Biochemist: What is the target?

Structural biologist: A Lactococcus protein containing a phage replisome organizer N-terminal domain, possibly just one domain of it. The site is a mostly helical surface with hydrophobic side chains among charged ones.

Biochemist: The target sequence is MVEISWIKLSVNIFDDEKMKLIDEMPENDAIFRIWVYLLSLAGKTNDSGLVYLSNHIPYTDEMISALCNRPVSTVRLALKTFRDFGLIEIYDNNMIGISNWEKHQNIDGMV

The starting minibinder is MSIEEVRDEIGYDEFTDEQLEEDLKLDKALMEIFAKRGSPEAKKLYRIWKNYVDAIEEVLAENRQ

Predicted complex (target, then binder):
Amino acid sequence: MVEISWIKLSVNIFDDEKMKLIDEMPENDAIFRIWVYLLSLAGKTNDSGLVYLSNHIPYTDEMISALCNRPVSTVRLALKTFRDFGLIEIYDNNMIGISNWEKHQNIDGMV
Amino acid sequence: MSIEEVRDEIGYDEFTDEQLEEDLKLDKALMEIFAKRGSPEAKKLYRIWKNYVDAIEEVLAENRQ
Repeated sequence: MVEISWIKLSVNIFDDEKMKLIDEMPENDAIFRIWVYLLSLAGKTNDSGLVYLSNHIPYTDEMISALCNRPVSTVRLALKTFRDFGLIEIYDNNMIGISNWEKHQNIDGMV
Repeated sequence: MSIEEVRDEIGYDEFTDEQLEEDLKLDKALMEIFAKRGSPEAKKLYRIWKNYVDAIEEVLAENRQ
């Protein structure tokens, strides 16, 4: 199994209207920090954009809060924002998945 | 999405009053930001965040019973 050390980030990430809305939020820096952290975790997991610990244990908001050194309420705001913006999905078992991961990491523009 | 669906999906009925108040503070601030913008996206997000706020306030009111 090959570990990946890099993930793709679109150079246009900050041109999107939704990202511009995040820039206006009081917690915008924390939200972007959490976003980048989730992308890094999804890359390390390397399983179609899913974000989980060993044995497929989902990250909780308390875990992300501790790992990012941000209040849990800020993490809850960020996760709601990402979900409602279509950037992540949160499944019934609380597993987080990065939306469109395969398209963005493996084959940009081939769909 | 109805207020009832928001409470079930987020799990606000399981939150402590302190957790609800913390989220309410941030969600209200964001709702005001969206209310000041006139774009179609901001109007859609205003409605979404208003539902979060209304759901939290409903649970808080019920807890005071």

How do they meet?

Structural biologist: All structures and binding effects here are computed predictions and may be mistaken. The binder's L26, L30, F34, L45 and W49 cover target L21, M25, L77, T81 and F85. Around them, binder E9, D23, D27 and R37 form salt bridges. This design is our initial reference, the best so far, on which each candidate builds.

Biochemist: What do the mutations M1Q, I10M and I33T do?

Structural biologist: The candidate ranks higher and becomes the reference. Position 1 makes no lasting contact. M10 only grazes target K80 and R83, whereas isoleucine packed against K80. The smaller T33 keeps target E24 but loses M25, while binder A29 gains target P26 and binder F34 gains target F85. That repacking may help, though no mutation is isolated.

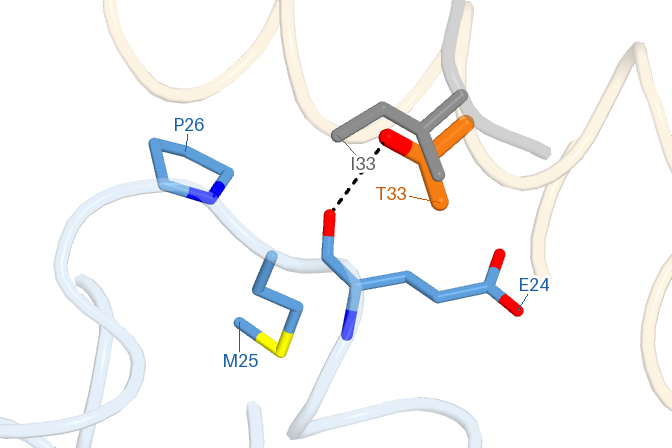
I33T with target E24, M25 and P26, showing the old side chain in gray, the new in orange and target residues in blue. Dashes in these pictures mark polar contacts in a single prediction; the text counts only contacts that most of the models share.

Biochemist: And R37H with E41N?

Structural biologist: Far lower, with no reliable pose. In the reference, R37 lies against target L21 and pairs with E24, while binder E41 brushes target K18. Histidine is shorter and mostly neutral, so it probably cannot sustain that salt bridge.

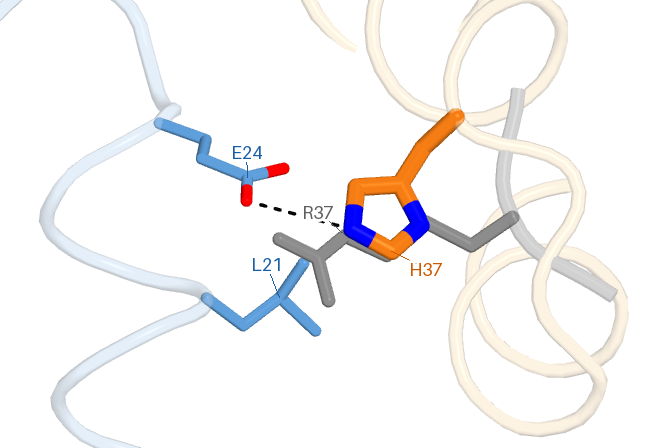
R37H beside target L21 and E24.

Biochemist: How about E22T, D23Q and W49F?

Structural biologist: This ranks far lower and cannot be placed with confidence. Binder E22 skims target S73 and R76, D23 pairs with R76, and W49 covers target L77, K80, T81 and D84. Removing both acids near that arginine could hurt, but the smaller ring is a confounder.

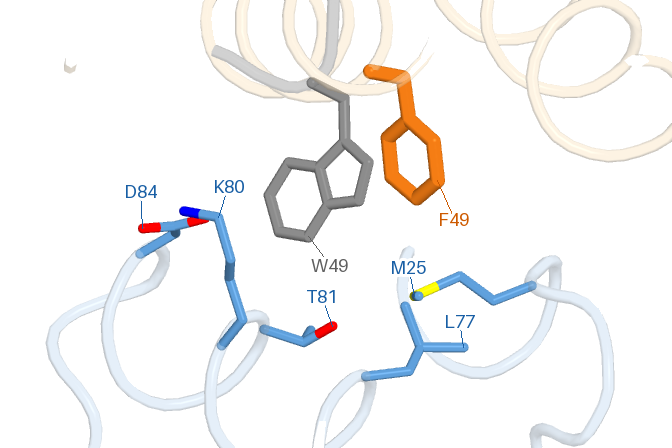
W49F with target L77, K80, T81 and D84.

Biochemist: What comes of D27N and L45F?

Structural biologist: They rank lower, leaving the pose uncertain. Asparagine lacks the charge behind D27's salt bridge to target K80, and phenylalanine may crowd the spot where L45 meets target F85.

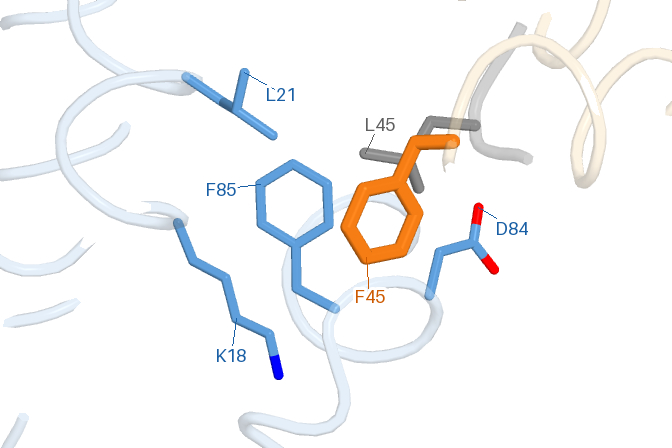
L45F near target L21, D84 and F85.

Biochemist: Take L30E, R37Y and I48M.

Structural biologist: That candidate ranks far lower, without a dependable pose. It puts a charge where L30 meets the hydrophobic target M25, and removes R37's charge opposite target E24. Either could be costly. I48 has only a glancing contact with target D84 to lose.

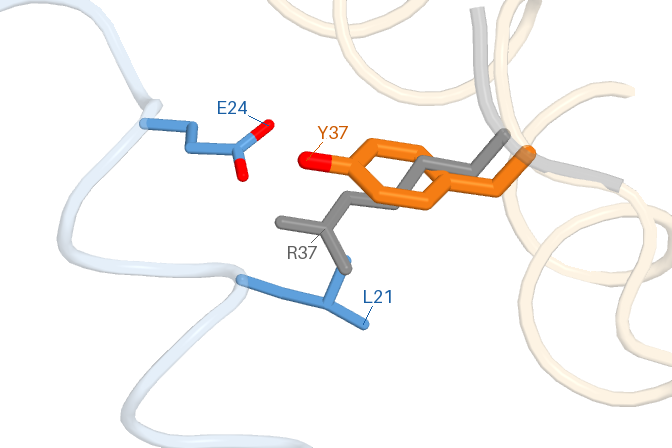
R37Y overlaid on the earlier pose, with target L21 and E24.

Biochemist: What about F15Y and L26I?

Structural biologist: Far lower, and the placement is unresolved. F15 rests on target R76, and L26 on target S73 and L77. An added hydroxyl or a branch nearer the backbone might disturb the fit, but those contacts don't explain so large a drop.

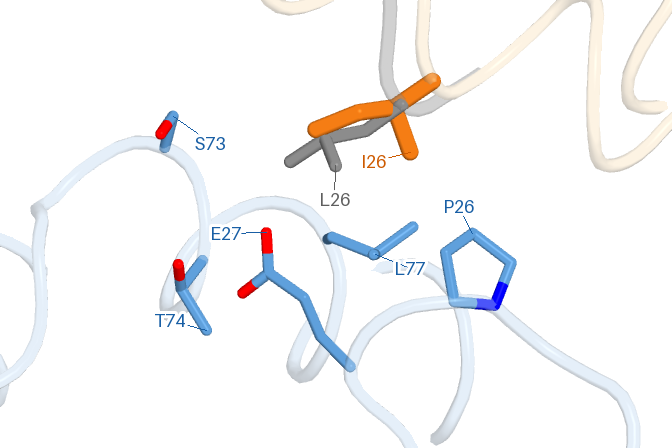
L26I near target S73, T74 and L77.

Biochemist: And F15Q with T33V?

Structural biologist: The pair ranks lower, with no trustworthy pose. Glutamine gives up the ring lying against target R76, and valine removes a hydroxyl beside target E24. Both changes at position 15 accompany a drop, hinting that phenylalanine suits it.

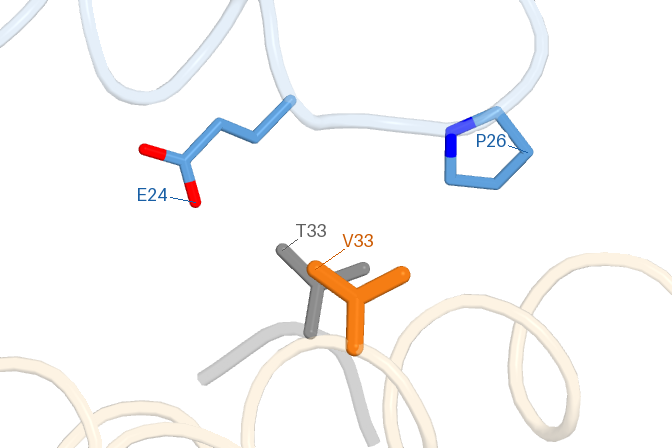
T33V with target E24 and P26.

Biochemist: Where do T33H, L45W and W49D land?

Structural biologist: Far lower, with no clear binding arrangement. Histidine adds bulk beside target E24, tryptophan adds much more against target F85, and aspartate replaces W49's broad packing with a negative charge near target D84. Crowding and repulsion are both plausible.

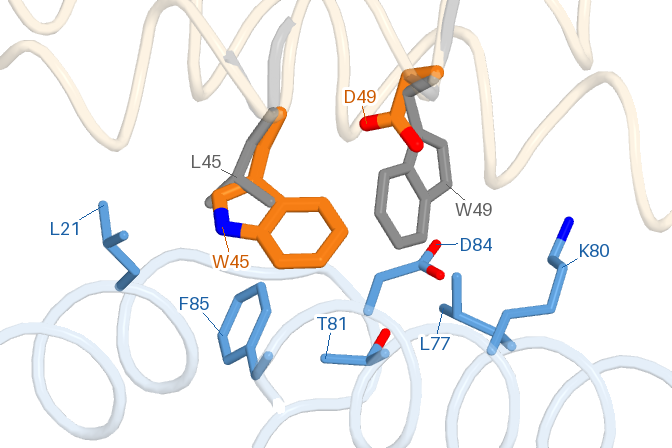
L45W and W49D overlaid on the earlier pose, with target L77, K80, D84 and F85.

Biochemist: Suppose L45W comes with D27E.

Structural biologist: It also ranks far lower and lacks a settled pose. Glutamate keeps the charge facing target K80, though with longer reach. Every aromatic replacement of L45 accompanies a drop, suggesting limited room beside target F85.

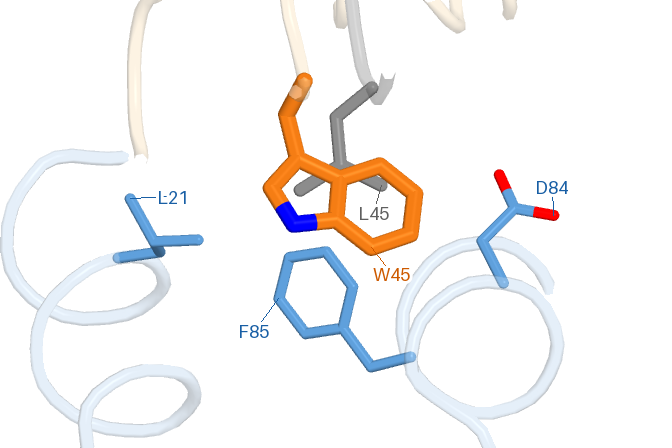
L45W beside target L21, D84 and F85.

Biochemist: How do A29Y and Y52E fare?

Structural biologist: They rank far lower, and the docking is uncertain. Little A29 sits against target P26, where tyrosine may not fit. Y52 packs against target K80 and hydrogen bonds to R83 and D84; glutamate loses the ring and could repel that aspartate.

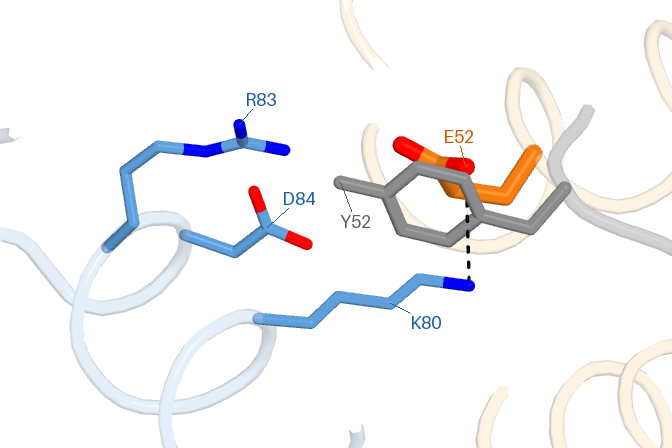
Y52E with target K80, R83 and D84.

Biochemist: What happens with E9D and I48T?

Structural biologist: This candidate ranks higher, and both mutations enter the reference. D9 preserves the salt bridge to target R83, and T48 grazes target D84 as isoleucine did. A small polar residue may suit that charged edge, but the unchanged contacts don't explain the gain.

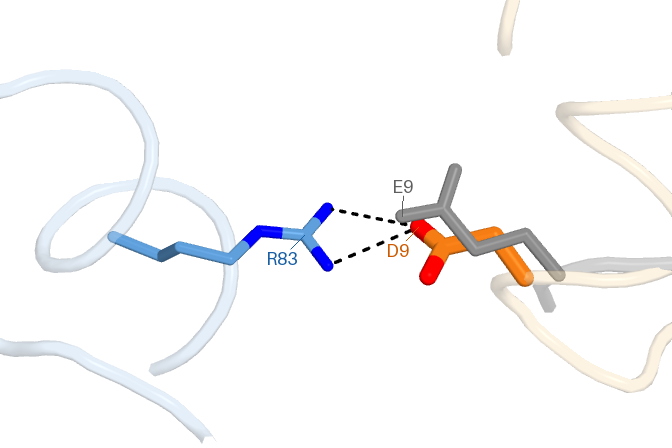
E9D beside target R83.

Biochemist: And E22K, A29E and E41Y?

Structural biologist: Lower. K22 still brushes target S73 but loses R76, a like charge. E29 keeps alanine's contact with target P26. Y41 escapes glutamate's proximity to the acidic target E17, but trades target K18 for L21. Poorer charge matching at K18 and R76 may outweigh that relief.

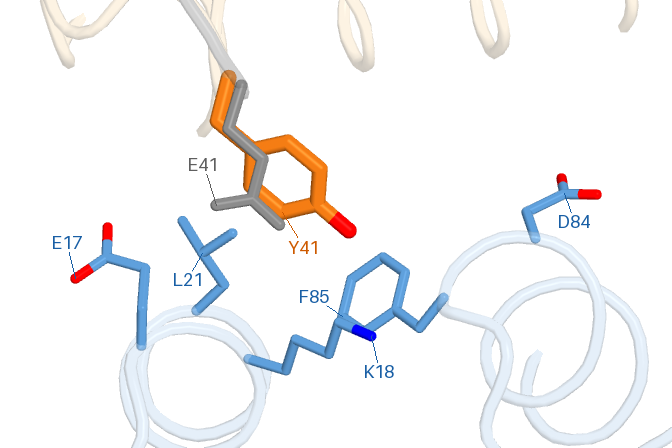
E41Y with target E17, K18 and L21.

Biochemist: What of E22R, D27L and A29V?

Structural biologist: Together they rank far lower, with no credible pose. Arginine brings positive charge toward target R76, leucine cannot form D27's salt bridge with target K80, and valine adds bulk at target P26. The electrostatic changes seem the likelier cause.

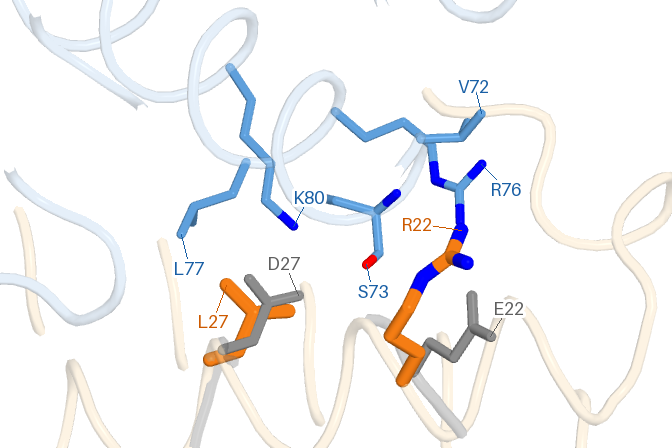
E22R and D27L overlaid on the earlier pose, with target S73, R76 and K80.

Biochemist: Consider D23Y with F34L.

Structural biologist: Far lower is the result, and the pose is doubtful. Tyrosine removes the acid paired with target R76, while leucine offers less surface than F34 does to target L21 and F85. Either loss could matter.

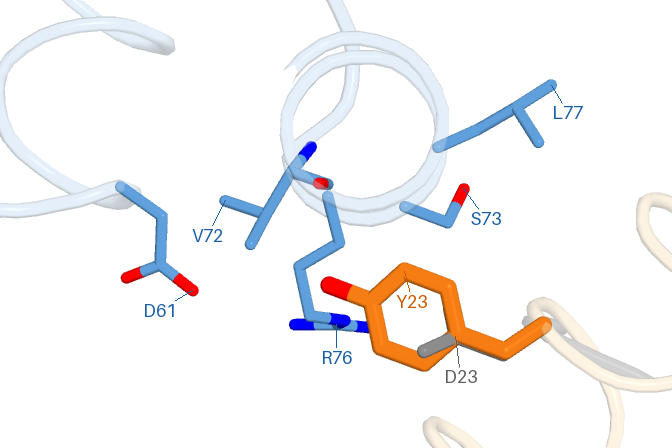
D23Y overlaid on the earlier pose, with target S73, R76 and L77.

Biochemist: What do I3P, D9E and W49S give?

Structural biologist: A candidate that ranks higher and takes over as the reference. Position 3 stays off the target, and the restored E9 still pairs with target R83. S49 abandons all of tryptophan's steady contacts. Binder M10, D23 and F34 gain target R76, S73 and M25, respectively. Binder Y12 and Y52 lose hydrogen bonds to target K80 and D84, and binder R37 leaves target L21. The binder apparently resettles, so the earlier drops with F49 and D49 don't show that tryptophan is required.

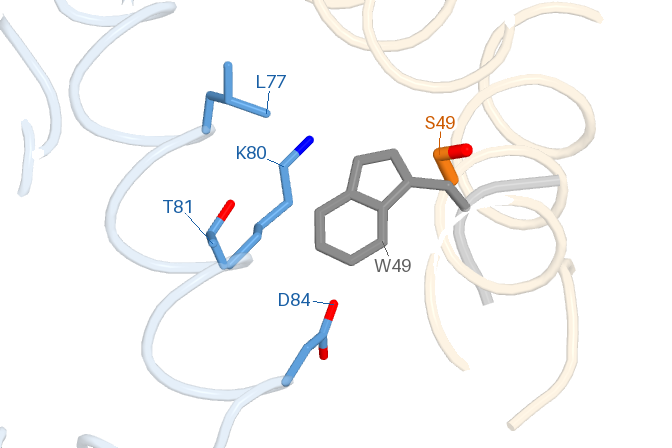
W49S with target L77, K80, T81 and D84.

Biochemist: And L26R with E58Q?

Structural biologist: This ranks far higher, and the reference now carries both. Leucine touched target S73 and L77; arginine keeps L77, adds P26 and E27, and forms a salt bridge with E27. Binder M10 shifts from target K80 to S73 and makes a backbone hydrogen bond with R76. Binder F15 moves from target R76 to V72, and binder E9 loses its bridge to target R83. Position 58 has no stable contact either way, so I infer that R26 drives the gain, its long stem packing while its tip pairs with the acid.

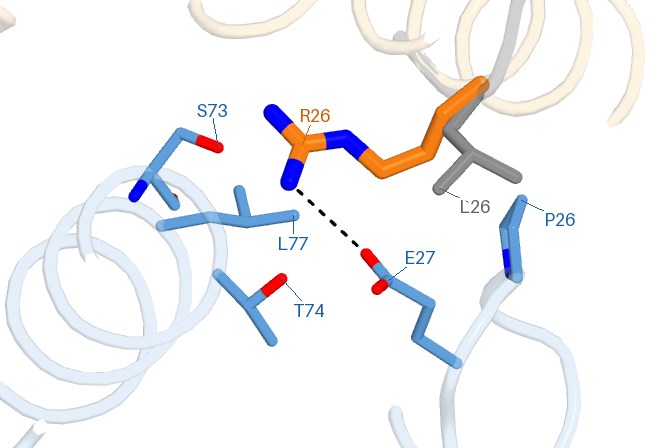
L26R with the old binder overlaid on the new pose, showing target P26, E27, S73 and L77.

Biochemist: How do E9Y, R26H and L30N compare?

Structural biologist: They rank far lower, with no convincing pose. E9 now only skims target R76. Histidine probably forfeits R26's bridge to target E27, and asparagine puts a polar group where L30 packs against target M25, P26 and L77.

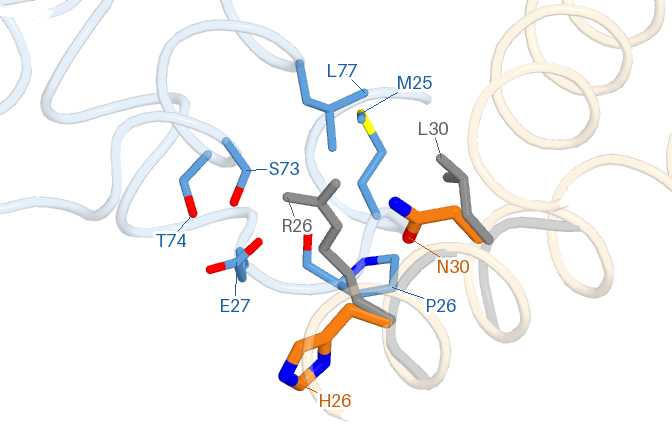
R26H and L30N overlaid on the earlier pose, with target M25, P26, E27 and L77.

Biochemist: And L30D with S39G?

Structural biologist: Far lower, again without a reliable placement. S39 hardly touches target L21, though glycine could loosen its loop. Burying aspartate against target M25, P26 and L77 is probably costly, consistent with the drops accompanying the other polar replacements of L30.

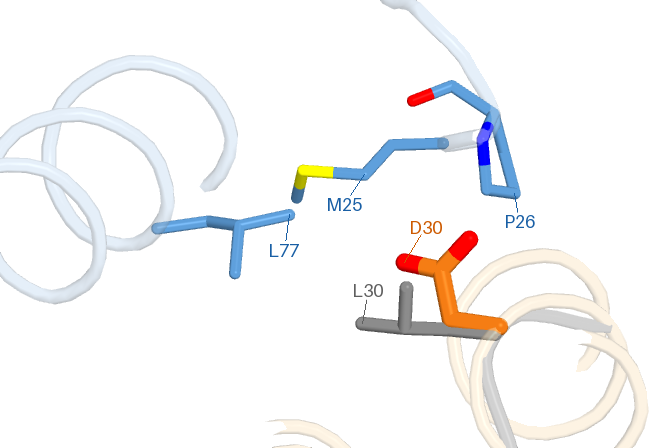
L30D overlaid on the earlier pose, with target M25, P26 and L77.

Biochemist: Which design is best overall?

Structural biologist: The reference that gained L26R and E58Q. It ranks far higher than the start, has a confidently predicted interface, and also retains M1Q, I3P, I10M, I33T, I48T and W49S. Its sequence is QSPEEVRDEMGYDEFTDEQLEEDLKRDKALMETFAKRGSPEAKKLYRTSKNYVDAIEQVLAENRQ

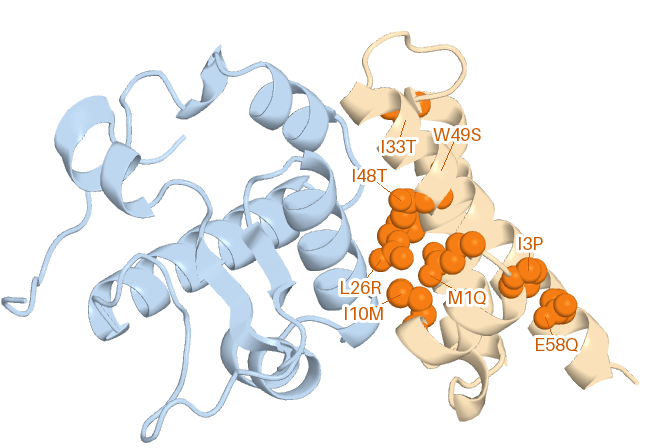
The final complex, with the target pale blue, the binder pale orange and side chains differing from the start as orange spheres.

Biochemist: So what does this target want?

Structural biologist: The predictions favor a hydrophobic center: binder L30, F34 and L45 over target L21, M25, P26, L77, T81 and F85. They favor long, positive side chains at binder 26 and 37, pairing with target E27 and E24.

Around that center, binder M10 and F15 pack along target V72, S73 and R76, and binder D23 hydrogen bonds to target S73. Binder E41 lies against target K18, L21 and F85, binder K44 hydrogen bonds to the backbone of target D84, and binder T48 and Y52 rest on target K80 and L77, respectively. Position 49 can be small.

The predictions argue against polar residues at binder 30, aromatics at 45, replacing either arginine with histidine, and positive charge at 22. Changes to D23 and D27 also accompany drops, though before the pose shifts. Since every candidate combines mutations, each preference remains an inference.